# Reading a nanobody interface on a HEAT repeat protein

The target is a HEAT repeat domain-containing protein from Oscillatoriales, possibly just one domain of it. The site is a mostly helical surface with some adjoining loop residues.

Target sequence: MDKVDYYRETNIKDQGTYIENQYNAAEQKTLAEAANEIQQLLEQLSQTYPTDTITGQMTVATEVIKEVENNLPLADRILSALRAGGTNALKQTLNHPAATFVLSALEDWQKSKEQK

Starting nanobody: QVQLQQSGGGLVQAGGSLRLSCAASGRLVSIRTYGWFRQAPGKEREFVGGITSNGGTTTYADSVRGRFTISRDDAKATVYLQMNSLKPEDTAVYYCATRLLRYVRTSPEEYSIWGQGTQVTVSS

The predicted pose of the binder on its target:
């Protein structure tokens, strides 16, 4: 049913997931990829920073923004997901105490990047 | 904040061995994923191999599998590329790179921080 476990064990395969839903297939893939990557960032950063405090959540959000700003494909995937479903769609998929705070920071980052 | 300092390159005869080092400094270095890339003159930067943040799982390009070995020493914040059975076509500038996400990727653009590069020259 789900091929994600297989690709996690290989660590080099950058294969997309196949979705048989013709409608919203691109949006579903976009949201799923971004949510998965945001979840990874939250899990990695929680090994180092407490995420049950405001200070810890702010530090996590800062590190997420730094990584995204220096990883153009990741930035493009996150921006596309924010345009497709916003923070509400992404939040439904994430499972982490800092998720709402980090998504709000990403939304603010999106707005600052799109202003001229 | 995170910086990658490389060392260990040089000139070696075909069939020989070299070990490259990539010393990471800064925050979060132990939870990062690391990749090795190389760029031969006139060519695009290509993936050599990588090592994950969790479990230290390694992955290699087909052209180096069985000859190259990647390891990490988190206490020293250092990643190593052991290169054995070197061939003239392995001649390139070798780069280490890192990303915060858990999995190895083959595209250079997926890595947010890069080392300065180390020349490896394999003579026949």

Numbering is sequential along each chain rather than following an antibody scheme. Every structure and binding effect here is computed, and none is measured. Each round tests a nanobody mutation against the working design, meaning the best so far.

## CDR3 and CDR1 contacts

Round 1 is p.Leu100Lys. This CDR3 leucine rests against target Leu41, Leu45 and Glu67, with backbone hydrogen bonds to Gln44 and Glu67. Predicted affinity falls sharply. No reliable pose emerges, perhaps because burying a charge among leucines is costly.

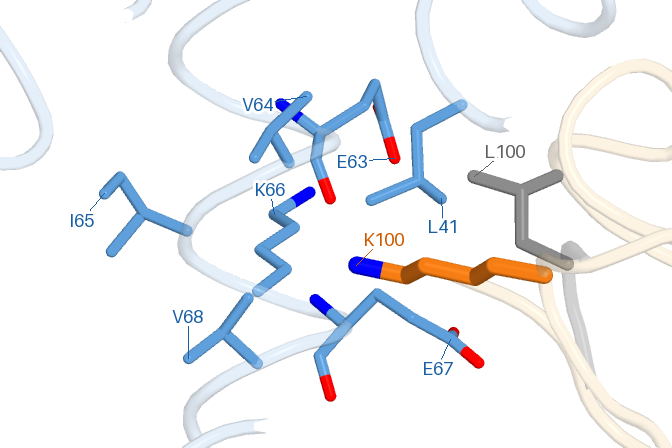
p.Leu100Lys overlaid on the earlier pose near target Leu41 and Glu67, with the old side chain gray, the new one orange and target residues blue. In every panel, a dashed line is a polar contact in that particular model; the discussion ignores those that don't recur across predictions.

Round 2, p.Arg27Trp, replaces a CDR1 arginine that lies against target Tyr49 and hydrogen-bonds to it. This is predicted to impair binding severely. The docking becomes uncertain; a rigid indole may be unable to mimic arginine's flexible polar reach.

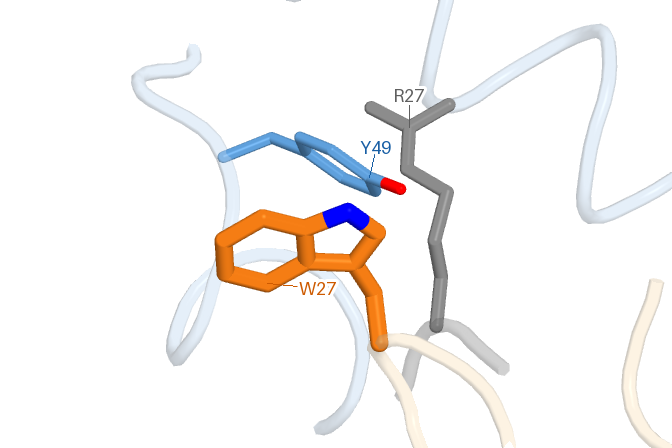
p.Arg27Trp overlaid on the earlier pose beside target Tyr49.

Round 3 tries p.Glu110Lys in CDR3. The glutamate sits near target Glu37, hydrogen-bonds to Asn71, touches Pro73 and forms a salt bridge with Arg77. Predicted affinity drops steeply. No dependable pose remains, plausibly because attraction to Arg77 becomes repulsion.

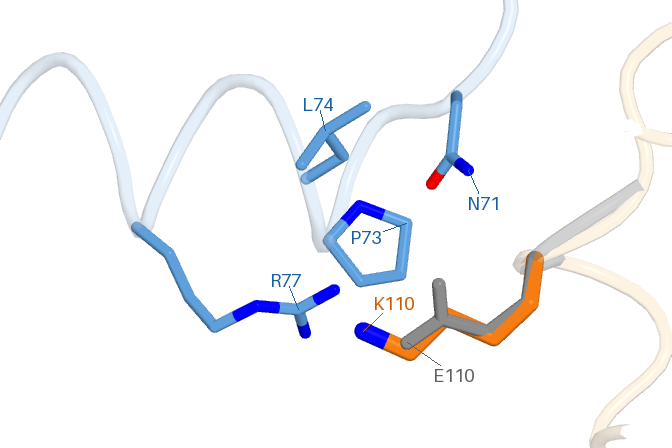
p.Glu110Lys overlaid on the earlier pose near target Asn71, Pro73 and Arg77.

## The margins of CDR2 and CDR3

Round 4 makes p.Thr57Val at a CDR2 position with no persistent target contact. Predicted affinity holds about level. The pose shifts, but valine finds no steady partner either, and threonine stays.

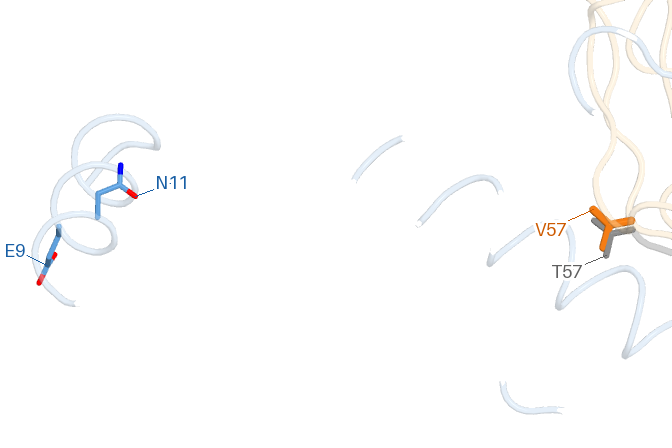
p.Thr57Val with target Glu9 and Asn11.

In round 5, p.Thr106Asn changes a similarly unengaged CDR3 residue. Predicted binding is essentially unchanged, so the mutation is not kept. Asparagine also stays free, although the pose moves and hydrogen bonds from binder Gln1 to target Lys66 and from binder Leu100 to target Gln44 disappear.

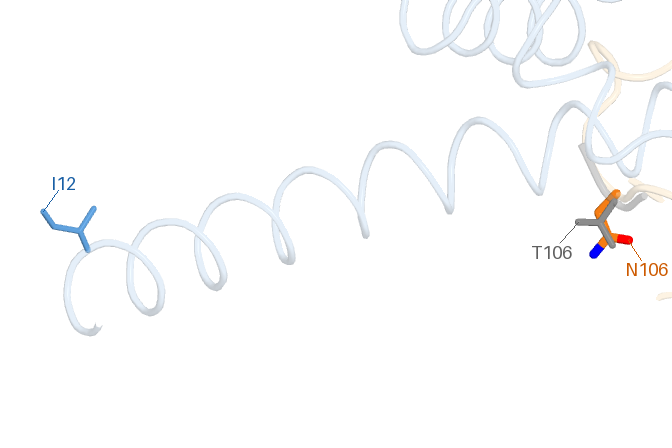
p.Thr106Asn with target Ile12.

## CDR1 position 28 and CDR3 positions 103 and 105

Round 6 is p.Leu28Gln, where leucine nestles against target Leu45, Thr48, Tyr49 and Glu63. The mutation is predicted to improve binding and joins the working design. Glutamine hydrogen-bonds to Tyr49 and Glu63, likely satisfying polar groups that leucine could only cover. In the shifted pose, binder Arg27 engages target Thr48 and binder Ile31 reaches target Leu45. Meanwhile, the binder loses Leu100's backbone bond to Gln44 and Arg105's salt bridge to Glu37.

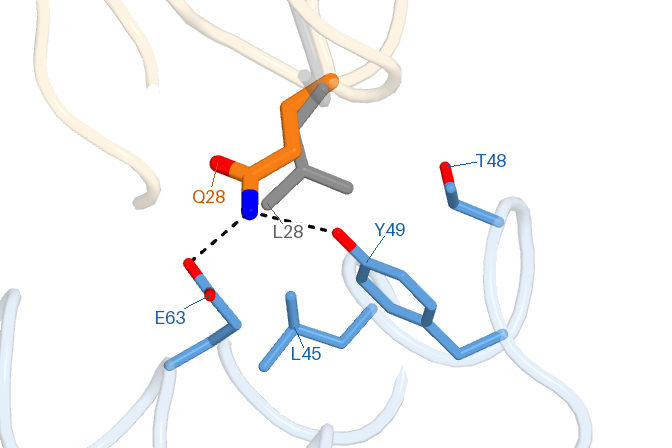
p.Leu28Gln among target Leu45, Thr48, Tyr49 and Glu63.

Round 7, p.Arg105Ser, removes an arginine that now sits close to target Arg77. Predicted affinity rises, and the mutation is carried forward. Serine makes no lasting contact, so the benefit probably comes from relieving repulsion between like charges.

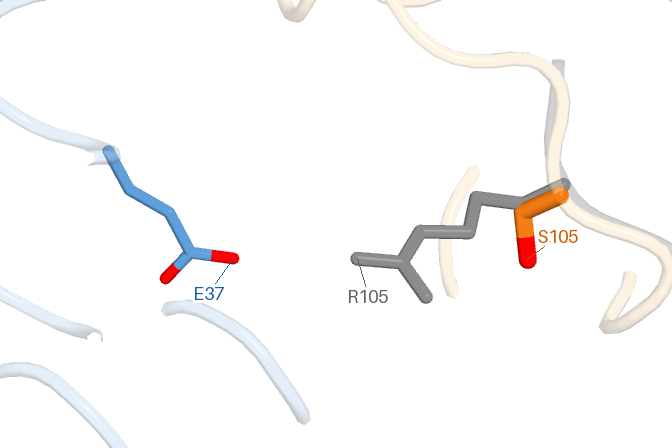
p.Arg105Ser with target Glu37.

Round 8 applies the reversion p.Gln28Leu, replacing the hydrogen-bond partner of target Tyr49 and Glu63. The result is a large fall in predicted affinity, so glutamine stays. Leucine recovers its old packing and the pose shifts, bringing binder Tyr103 and Thr106 against target Tyr6 and Lys3. However, binder Arg27 loses hydrogen bonds to Thr48 and packing on Tyr49, suggesting that glutamine also helps position its neighbor.

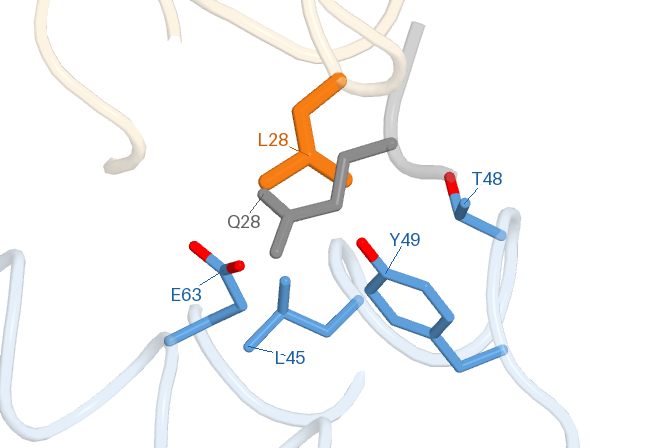
p.Gln28Leu among target Leu45, Thr48, Tyr49 and Glu63.

In round 9, p.Tyr103Glu replaces a ring that only grazes target Gln40. This is predicted to improve binding, and the working design adopts it. Glutamate has no steady partner, while binder Leu100 gains packing against target Gln44. These contacts do not clearly explain the gain.

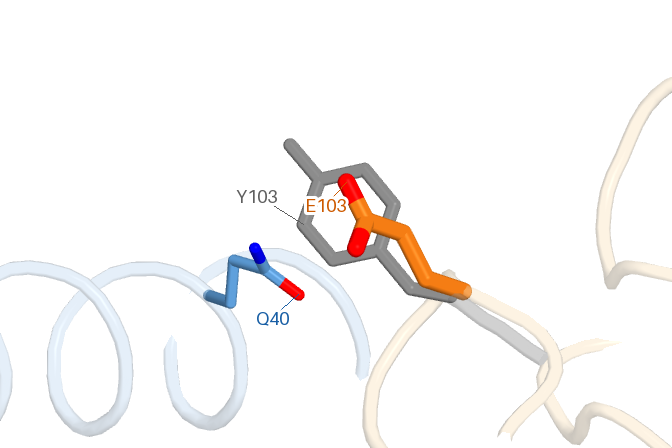
p.Tyr103Glu beside target Gln40.

## CDR1 and CDR2 along the target helix

Round 10 tests p.Gln28Tyr. The glutamine hydrogen-bonds to target Tyr49 and Glu63 and also leans on the Tyr49 side chain. Predicted affinity falls a long way. Tyrosine contacts Thr48 and keeps a hydrogen bond to Tyr49, but the Glu63 bond is gone, as are binder Arg27's bonds to Thr48. The ring may be too bulky for this polar network.

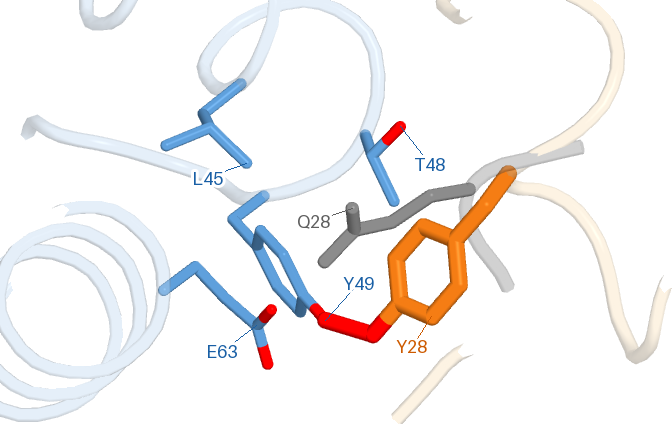
p.Gln28Tyr among target Leu45, Thr48, Tyr49 and Glu63.

Round 11 is p.Ile31Tyr. Isoleucine touches target Leu45 and Gln47, and its backbone bonds to Gln44. The mutation is predicted to impair binding and is dropped. Tyrosine retains the Gln44 and Gln47 contacts but misses Leu45. Binder Gln28 gains contact with target Thr48, while binder Arg27 loses its hydrogen bonds there. A compact aliphatic side chain seems to fit better.

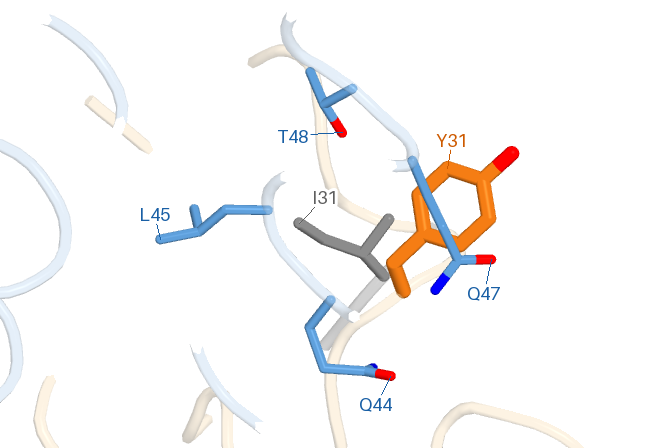
p.Ile31Tyr near target Gln44, Leu45, Gln47 and Thr48.

Round 12, p.Asn54Phe, alters a CDR2 residue with no stable target contact. Predicted affinity hardly moves, and asparagine stays. Phenylalanine does reach target Gln47, but covering a polar side chain may be worth little.

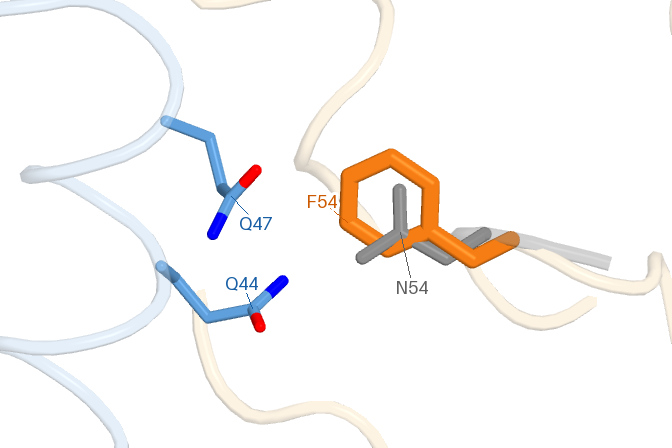
p.Asn54Phe near target Gln44 and Gln47.

## The CDR3 and CDR1 contact faces

Round 13 tries p.Leu100Phe. Leucine now sits against target Leu41, Gln44, Leu45 and Glu67, with a backbone bond to Glu67. Predicted binding is badly impaired. Phenylalanine keeps most of these contacts, trading Gln44 packing for a backbone bond. Elsewhere, binder Arg27 loses hydrogen bonds to Thr48 and binder Arg102 loses packing on Gln40. Together with the lysine result, this suggests the spot needs both hydrophobicity and the right size.

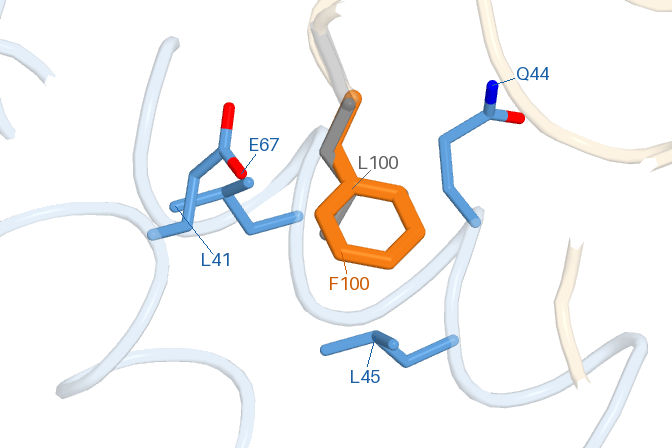
p.Leu100Phe among target Leu41, Gln44, Leu45 and Glu67.

In round 14, p.Glu110Asn replaces the glutamate contacting target Asn71, Pro73 and Arg77. Predicted affinity falls steeply. Only the backbone bond to Asn71 survives. Since a neutral residue suffers as well as lysine, glutamate's negative charge and reach probably matter in themselves.

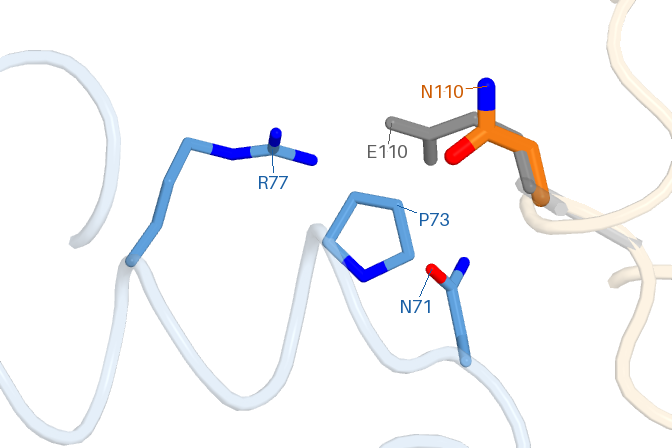
p.Glu110Asn near target Asn71, Pro73 and Arg77.

Round 15 makes p.Gln28Pro at the contact with target Tyr49 and Glu63. This is predicted to impair binding greatly. Proline touches only Thr48, and binder Arg27 loses hydrogen bonds to Thr48 and packing on Tyr49. With no side-chain donor and a constrained backbone, proline likely cannot support the network.

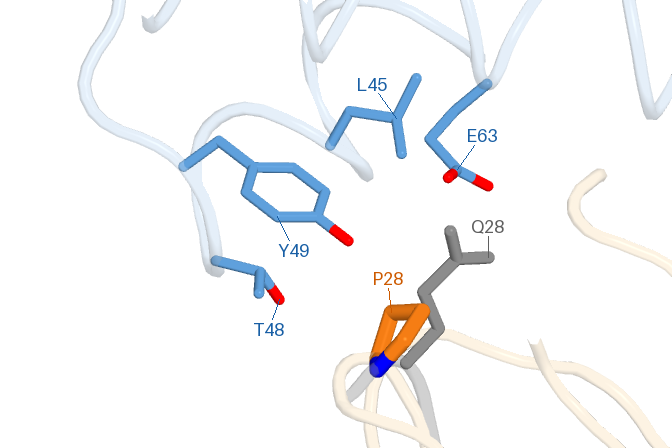
p.Gln28Pro among target Leu45, Thr48, Tyr49 and Glu63.

Round 16, p.Leu101Val, shortens a side chain lying against target Glu37, Gln40, Leu41 and Leu74. Predicted affinity drops sharply. The complex has no trustworthy pose, perhaps because valine is too short to fill this space.

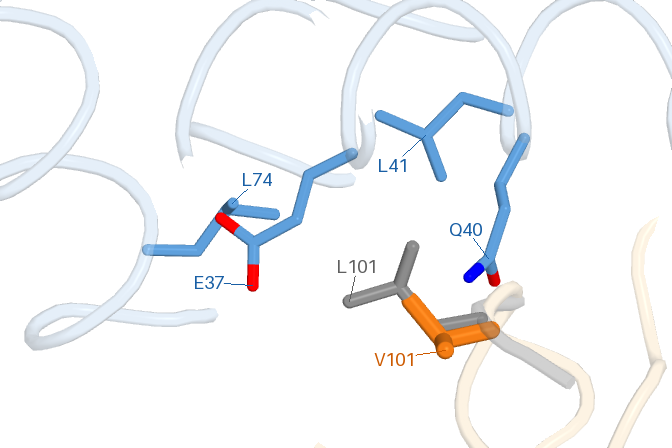
p.Leu101Val overlaid on the earlier pose among target Glu37, Gln40, Leu41 and Leu74.

## The whole interface

The best design overall comes from round 9 and carries p.Leu28Gln, p.Tyr103Glu and p.Arg105Ser. Its predicted binding is far better than the starting nanobody's, and its interface is modelled with confidence.

Final nanobody: QVQLQQSGGGLVQAGGSLRLSCAASGRQVSIRTYGWFRQAPGKEREFVGGITSNGGTTTYADSVRGRFTISRDDAKATVYLQMNSLKPEDTAVYYCATRLLREVSTSPEEYSIWGQGTQVTVSS

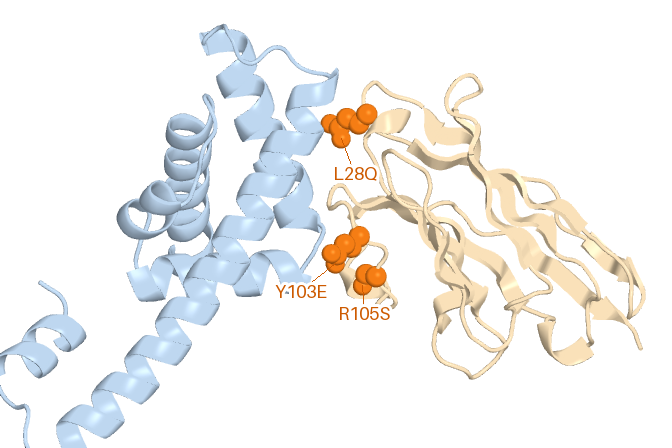
The final complex, with the target pale blue, the binder pale orange and side chains that differ from the start as orange spheres.

The predictions favor leucines at binder positions 100 and 101, covering the target patch around Leu41, Leu45 and Leu74, with a compact Ile31 alongside. Polar contacts flank this core. Binder Gln28 bridges target Tyr49 and Glu63, Arg27 holds target Thr48 and Tyr49, and Glu110 pairs with target Asn71 and Arg77. Salt bridges from binder Arg32 to target Glu67 and from binder Arg102 to target Glu43 also appear, though neither is tested by mutation.

Away from the core, the models prefer glutamate to tyrosine at binder position 103 and serine to arginine at 105, and they are indifferent to the swaps tried at 54, 57 and 106. They disfavor aromatic rings at 27, 28, 31 and 100, leucine or proline at 28, lysine at 100, a shorter side chain at 101, and lost negative or added positive charge facing target Arg77.